Antibody variants against a Rieske iron-sulfur subunit

The target is the Rieske iron-sulfur subunit of the cytochrome bc1 complex from Streptosporangiaceae, or possibly one domain of it.

Target sequence: MLTRRALITRVGAAGAGSVVFLWPSAAEAESEAAGPVLASTKGIPVGGGKIVKGKYVITQPKKGLYKCFSAKCTHQGCTVASVSGGAINCPCHGSKFSATTGRVLNGPAKRPLAQKRIKVAKGKIRLA

Starting antibody Fv, with heavy and light chains each numbered sequentially: VH: EVKLVESGGGLVKPGGSLKLSCTASGIDINEKIMSWVRQIPEKRLEWVASIITEELTYYPDSVKGRFTISRDNVRNILYLQMSSLRSEDTALYYCARLYTEAYWGQGTLVTVSS VL: DIVMTQAAFSNPVTLGTSASISCRSTKSLQDSKGFHSLYWYLQKPGQSPQLLIYQATNRASGVPDRFSSSGSGTDFTLRISRVEAEDVGVYYCAQDYHYPLTFGGGTKLEIK

Here is the predicted structure of the unmutated complex.
């Protein structure tokens, strides 16, 4: 919680004046502390997904439900390439991961994709 | 050694029902993509069902509403429940994993005829 | 639905020579990263299908390097250099770009 009181600094005035000093609200400070915008919800079809910056894969496995995972395939570190049919697909050796949980649906990968926390508000998806 | 063995095929009249089983060994089918693919004799392969999770299954329009894929993860058995069967459903039915780590059974024959 | 089209027969080939099998899709299979959701299967006589190629260009484990695959978008070619008797069978292309998953009609490879 931002607890700064507004300080009214008065500079000695020829002709008298007041300076109103505005601080960012706590909501604005909390909004700026949220992670970067990853994508718009409009870019994520139901049943699909989007790879962002080569680092994240965002999915919408059900309408209005969004998930985010590391795009780094756990087999040998390739970047996953697509989301379809409930699966996140890695093209290098054919691993597939659940678009809902990140668990391995098809090897050779043996470990799930790391899930990333996100916040969805006003059509924007952000890292949390 | 991975092995998939289908059973439950047979002769059935149009409008009838049949439940196919696929017993898996050498692989745990729990939380894996599993599929049924049918083959019209001598030619065409047609995908008919996939299960991703117990709550996420896919079908082509040709069988949607008539076929249900499911599995018993304790017994390691994949199922295909077929109802309202038609003559065009006559085929050899394979239990399969379609992608890398691909395995196909030998198939079980379903004949739909009056 | 994405329709996958193949000729039913290849030209018969002499053992030791090359063969090509074509596959065409009605929609591009290319994803945003340039990879293609195309697979090739071989069904040898009396056997179940087996995977040869995944993601259009990658050989499955245990597949000899005389098998190769190329193409992009909607047009794909499987090439077999130095054809052997064991290569006889029906070759199917398939896509998993969009449901429903679809297969080509298969191309029978014949030896002279």
């Amino acid at each position: 919680m931002l607890t700064r009181r507004a300080l009214i600094t008065r500079v000695g005035a020829a002709g008298a004046g007041s300076v109103v000093f505005l601080w960012p609200s706590a909501a604005e400070a909390e909004s700026e502390a949220a992670g970067p915008v990853l994508a718009s919800t409009k870019g994520i079809p139901v049943g699909g997904g989007k790879i962002v910056k080569g680092k994240y894969v965002i999915t919408q496995p059900k309408k209005g439900l969004y998930k985010c995972f590391s795009a780094k395939c756990t087999h040998q570190g390739c970047t996953v390439a697509s989301v379809s049919g409930g699966a996140i697909n890695c093209p290098c050796h054919g691993s597939k991961f659940s678009a809902t949980t990140g668990r391995v649906l098809n090897g050779p990968a043996k470990r799930p994709l790391a899930q990333k926390r996100i916040k969805v508000a006003k059509g924007k998806i952000r890292l949390a | 050694e991975v092995k998939l063995v289908e059973s439950g095929g047979g002769l059935v009249k149009p409008g009838g029902s049949l439940k196919l089983s696929c017993t898996a060994s050498g692989i745990d089918i729990n939380e894996k993509i599993m599929s049924w693919v049918r083959q019209i004799p001598e030619k065409r392969l047609e995908w008919v069902a996939s299960i991703i999770t117990e709550e996420l299954t896919y079908y082509p329009d040709s069988v949607k509403g008539r076929f249900t894929i499911s599995r018993d993860n304790v017994r390691n058995i994949l199922y295909l429940q077929m109802s309202s069967l038609r003559s065009e459903d006559t085929a050899l039915y394979y239990c399969a994993r379609l992608y890398t780590e691909a395995y196909w059974g030998q198939g079980t024959l379903v004949t739909v005829s009056s | 639905d994405i329709v996958m089209t193949q000729a039913a027969f290849s030209n018969p080939v002499t053992l030791g020579t090359s063969a090509s099998i074509s596959c065409r899709s009605t929609k591009s299979l290319q994803d945003s990263k340039g990879f293609h959701s195309l697979y090739w299967y071989l069904q040898k006589p009396g056997q179940s299908p087996q995977l040869l190629i995944y993601q259009a260009t990658n050989r499955a484990s245990g597949v000899p390097d005389r098998f190769s695959s190329s193409g992009s978008g909607t047009d794909f070619t499987l090439r077999i250099s130095r054809v052997e008797a064991e290569d006889v069978g029906v070759y199917y292309c398939a896509q998993d770009y969009h449901y429903p998953l679809t297969f080509g009609g298969g191309t029978k490879l014949e030896i002279k």

All structures here are computer models, and every binding outcome is a prediction drawn from them, not a measurement.

1. Heavy T100Y + light D31Y + light F35Y + light D96T ranks higher than the starting design and becomes the incumbent, the best design so far. In CDR-H3, heavy Y100 gives up the threonine's side-chain hydrogen bonds to target G94, N106 and G107, keeping a backbone bond to N106. In CDR-L1, light Y31 lies against target A81 and P91, where the aspartate touched S82, and light Y35 keeps P91 but leaves A81. The CDR-L3 mutation, light D96T, removes a salt bridge to target K96. Polar contacts are lost and aromatic surface is added, but this variant cannot show which mutation is responsible.

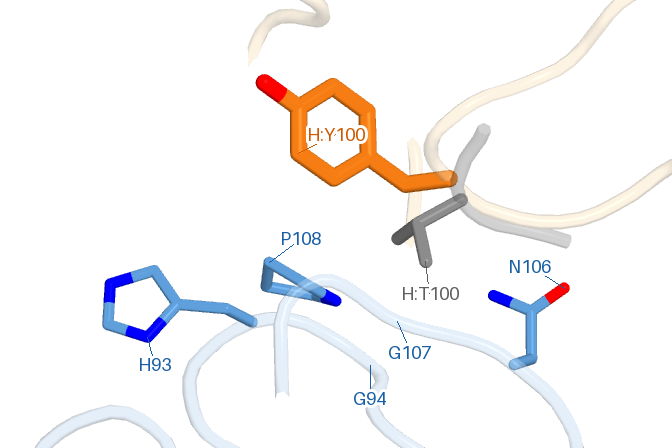
Heavy T100Y near target H93, G94 and N106 to P108, with the old side chain in gray, the new one in orange and target residues in blue. Throughout, dashed lines are the polar contacts of just the one model drawn; the discussion ignores those that don't recur across predictions.

2. Light Y31L is predicted to be beneficial and is carried forward. The tyrosine touched target A81 and P91, whereas the leucine touches only P91. Elsewhere, heavy Y100 gains contact with target P108, and light Q55 with target H93. A compact hydrophobic side chain may suit the nonpolar proline ring while letting neighboring loops settle closer.

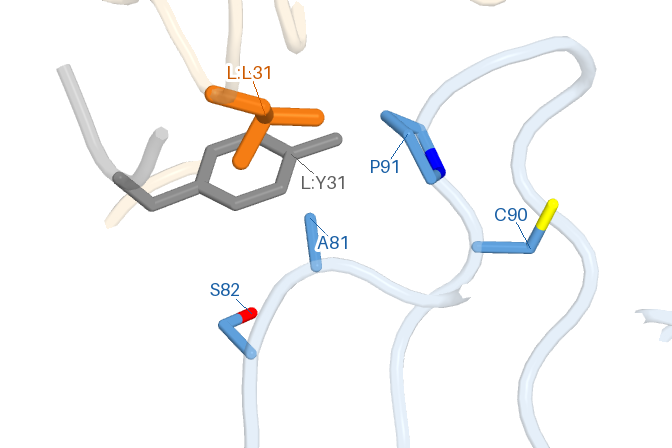
Light Y31L with target A81, S82, C90 and P91.

3. With light S32A, predicted binding is stronger, and this variant becomes the incumbent. The CDR-L1 serine only grazed target P91, while the alanine rests against it. Removing the hydroxyl probably helps because a proline ring offers it no hydrogen-bond partner.

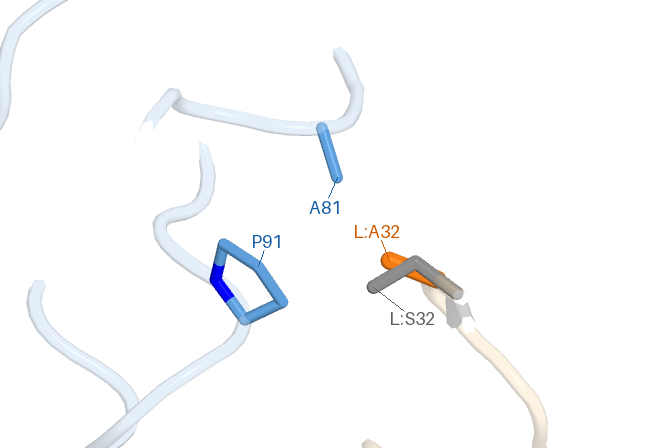
Light S32A beside target A81 and P91.

4. Heavy Y100T, a return to the starting residue, ranks far lower than the incumbent. The threonine recovers hydrogen bonds to target N106 and G107 and touches G94, but the tyrosine's contact with P108 disappears. Light L31 and A32 also come away from target P91. The aromatic ring appears to be worth more than the extra hydrogen bonds, perhaps because it supports a pose that engages both prolines. Heavy Y100 stays.

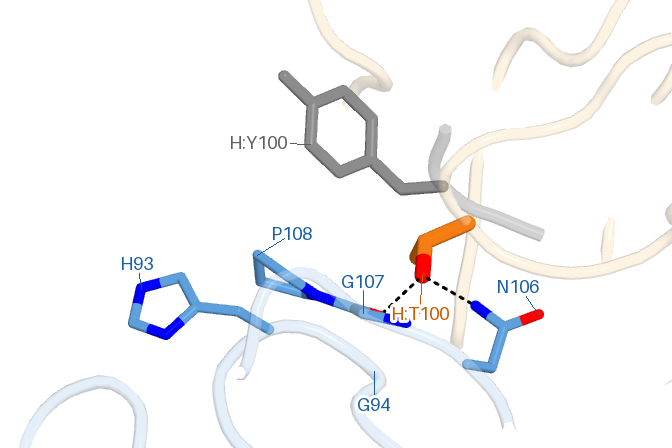
Heavy Y100T with target H93, G94, N106, G107 and P108.

5. Light Q55M is predicted to be neutral, so the incumbent keeps its glutamine. Both CDR-L2 side chains lie along target P91, H93 and G94, but methionine cannot make the glutamine's hydrogen bond to the P91 backbone. Covering this loop with a side chain of similar length seems to matter more than that bond.

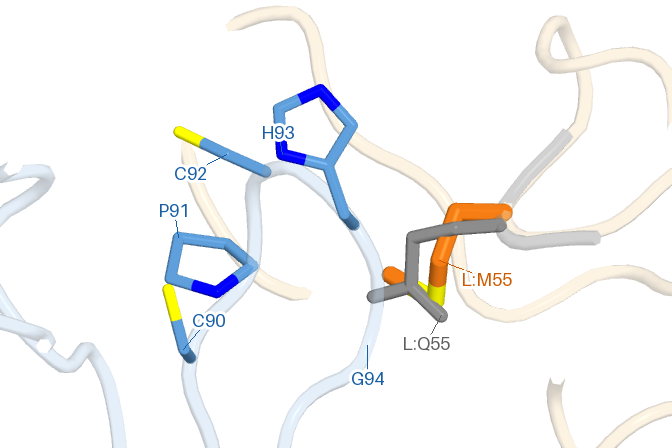
Light Q55M alongside target residues C90 to G94.

6. Predicted binding is weaker with heavy R97Y, and the arginine is retained. At the base of CDR-H3, the tyrosine hydrogen-bonds to target N106, as the arginine did, and adds close contact with it. However, heavy I33 in CDR-H1 loses its contact with target K96 and its backbone-to-backbone hydrogen bond with target L105. The rigid ring may gain its local contact at the cost of displacing the neighboring loop.

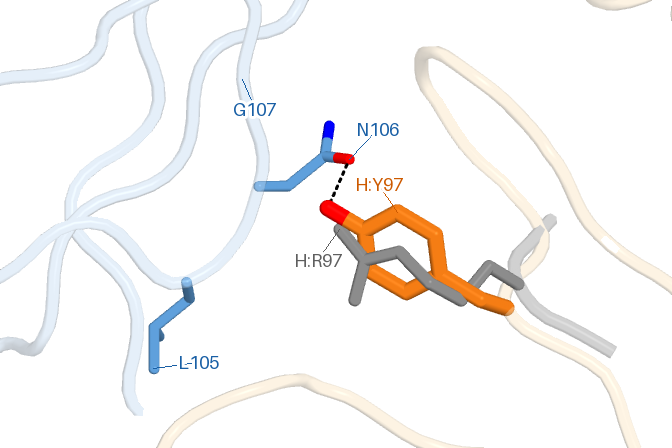
Heavy R97Y near target L105, N106 and G107.

7. Heavy Y99F + heavy A102S ranks higher, and both CDR-H3 mutations join the incumbent. Heavy F99 sits against target K96 and N106 just as the tyrosine did, and position 102 has no persistent target contact as either alanine or serine. The changes lie around them: heavy L98 and E101 gain backbone hydrogen bonds to target N106, while heavy R97 loses its bond to that residue. This suggests a favorable adjustment of the loop, though neither mutation can be credited alone.

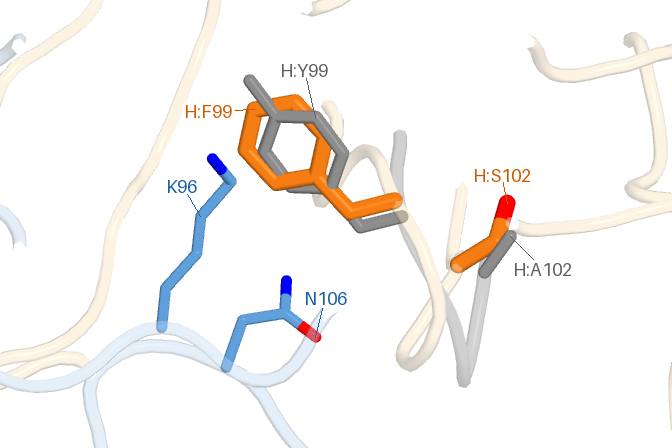
Heavy Y99F + heavy A102S with target K96 and N106.

8. Heavy I33W + heavy Y58T + heavy L98D + light N58Q is predicted to be strongly deleterious and is dropped. The variant cannot be placed reliably on the target, so its contacts are unknown. In the incumbent, heavy I33 meets target L105 through both close contact and a backbone hydrogen bond, heavy Y58 in CDR-H2 covers G85, and heavy L98 bonds to N106. Light N58 in CDR-L2 only brushes target C92 and H93. Added bulk at heavy 33, a lost ring at heavy 58 or a new charge at heavy 98 could each do harm, but their effects cannot be separated.

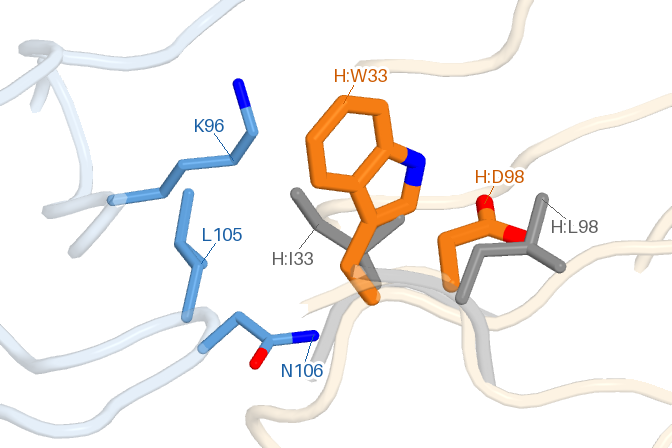
Heavy I33W + heavy L98D, overlaid on the incumbent's pose, with target K96, L105 and N106.

9. Light Y35F ranks about level with the incumbent, which keeps the tyrosine. Either ring lies against target P91 and C92, so the hydroxyl appears dispensable. This reversion also suggests that light F35Y contributed little to the first variant, although the background has since changed.

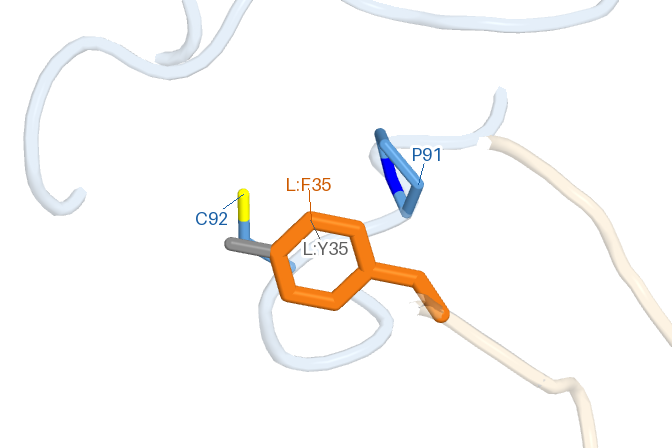
Light Y35F against target P91 and C92.

10. Heavy L98N makes predicted binding much weaker and is not kept. The asparagine preserves the leucine's backbone hydrogen bond to target N106, but heavy I33 loses its backbone bond to target L105. Because position 98 meets the target through its main chain, the leucine side chain may serve to brace the antibody's own loops, a job that a small polar residue would do poorly.

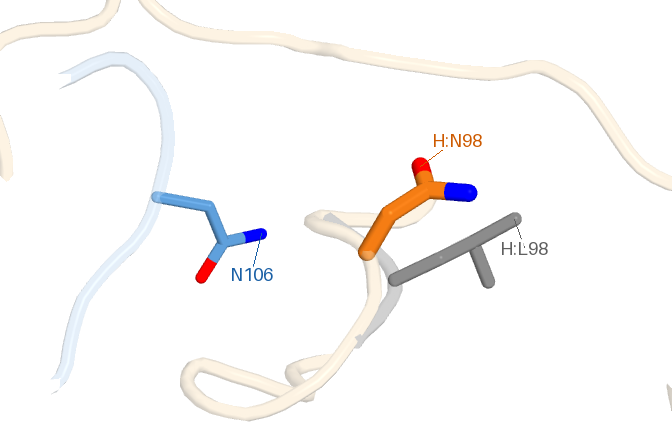
Heavy L98N with target N106.

11. Heavy Y58W + heavy Y100W ranks far below the incumbent, and both tyrosines remain. The tryptophans keep the existing contacts, heavy W58 with target G85 and heavy W100 with G107 and P108. Heavy W100 and R97 gain hydrogen bonds to target N106, but heavy L98 and E101 lose their backbone bonds to it. The larger rings may push CDR-H3 out of its preferred arrangement, though either mutation could be the cause.

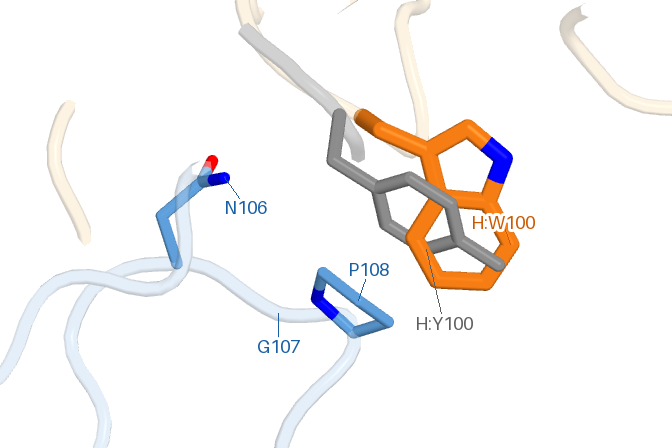
Heavy Y100W beside target N106, G107 and P108.

12. Light Y35L is predicted to be highly deleterious and is set aside. The leucine still reaches target P91 but no longer touches C92. Light L31 and A32 lose P91, and heavy L98 loses its backbone bond to target N106. Since phenylalanine is tolerated here and leucine is not, the position seems to need a flat aromatic ring, and hydrophobicity alone is not enough.

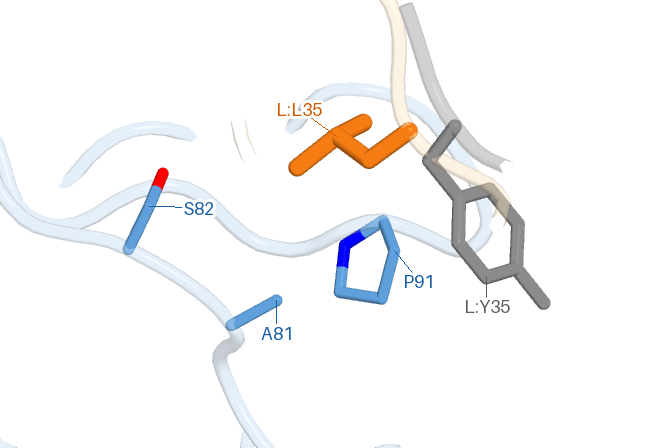
Light Y35L with target A81, S82 and P91, the incumbent being overlaid on the variant's pose.

13. Heavy L98I ranks lower, so the leucine stays. The isoleucine makes no lasting target contact, and the backbone bonds from heavy 98 and 101 to target N106 give way to bonds from heavy R97 and Y100. Heavy R97 also loses its bond to the target L105 backbone. Branching next to the main chain may alter the shape of CDR-H3. The penalty is smaller than with asparagine, consistent with a need for both leucine's nonpolar character and its shape.

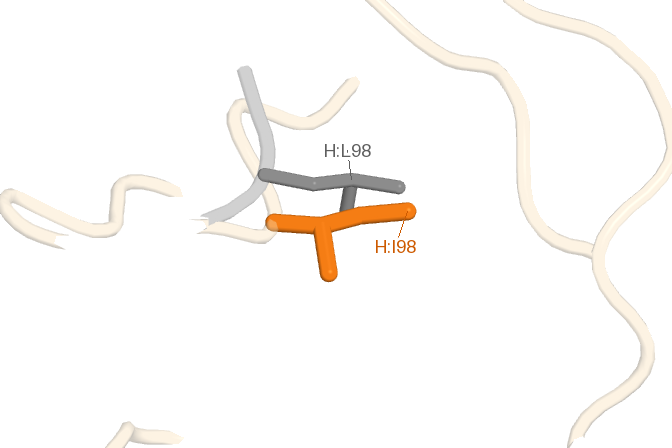
Heavy L98I, with no target residue close enough to be drawn.

14. With heavy I52K, predicted binding is far weaker, and the incumbent stands. The CDR-H2 isoleucine rests on target G86, while the lysine variant yields no trustworthy model of the complex. A long, charged side chain is plausibly hard to accommodate against a glycine loop that has no acidic side chain to pair with it.

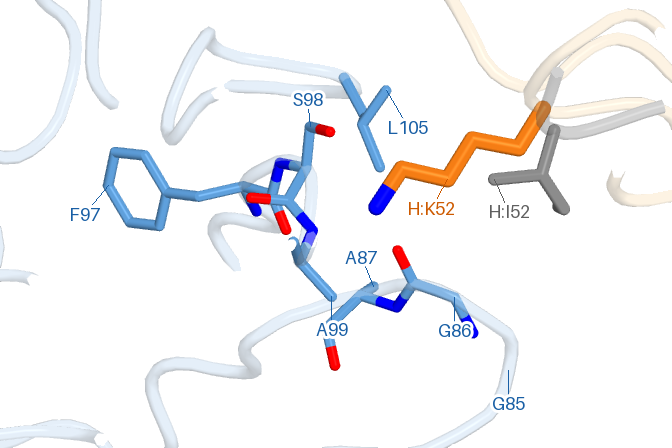
Heavy I52K, overlaid on the incumbent's pose, with target G85 to A87, F97 to A99 and L105.

15. Heavy E101P ranks much lower and is discarded. The CDR-H3 glutamate lies against target N106 and G107, bonding to N106 through its own backbone and also to the backbone of G107. The proline variant's placement is too uncertain for its contacts to be read. Proline lacks both a backbone NH and a carboxylate, and it restricts loop geometry, so it probably cannot sustain these interactions.

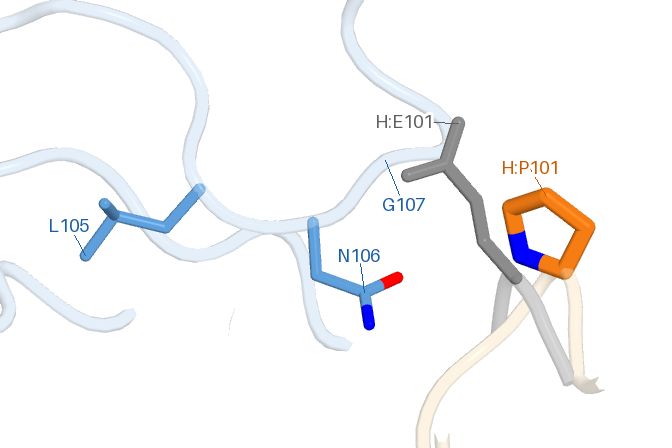
Heavy E101P, overlaid on the incumbent's pose, with target L105, N106 and G107.

The best design overall is variant 7, which ranks far higher than the start and has a confidently predicted interface. Relative to the start, it carries heavy Y99F + T100Y + A102S and light D31L + S32A + F35Y + D96T.

Final sequence: VH: EVKLVESGGGLVKPGGSLKLSCTASGIDINEKIMSWVRQIPEKRLEWVASIITEELTYYPDSVKGRFTISRDNVRNILYLQMSSLRSEDTALYYCARLFYESYWGQGTLVTVSS VL: DIVMTQAAFSNPVTLGTSASISCRSTKSLQLAKGYHSLYWYLQKPGQSPQLLIYQATNRASGVPDRFSSSGSGTDFTLRISRVEAEDVGVYYCAQTYHYPLTFGGGTKLEIK

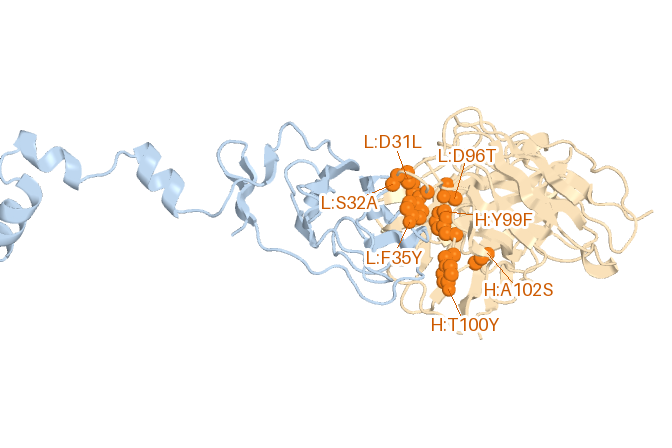
The final complex, with the target in pale blue, the antibody in pale orange and side chains that differ from the start as orange spheres.

The predictions favor a binder that holds two target loops. On the loop from L105 to P108, they favor hydrogen bonds involving the backbone of heavy I33, L98 and E101, with arginine at heavy 97, leucine at 98, an aromatic ring at 99 and tyrosine at 100. Around target P91 and C92, they favor nonpolar cover: leucine at light 31, alanine at 32, and tyrosine or phenylalanine at 35. Light 55 accepts glutamine or methionine. Heavy I52 and Y58 cover target G86 and G85, while heavy E31 and E55 form salt bridges with target R103 and K62, whose value is untested.

The predictions argue against lysine at heavy 52, tyrosine at heavy 97, asparagine or isoleucine at heavy 98, proline at heavy 101, and removing the ring at heavy 100 or light 35. Tryptophans at heavy 58 and 100 are disfavored as a pair. A new local contact or hydrogen bond is not expected to help if it comes at the cost of the backbone bonds to target L105 and N106 or the cover over P91.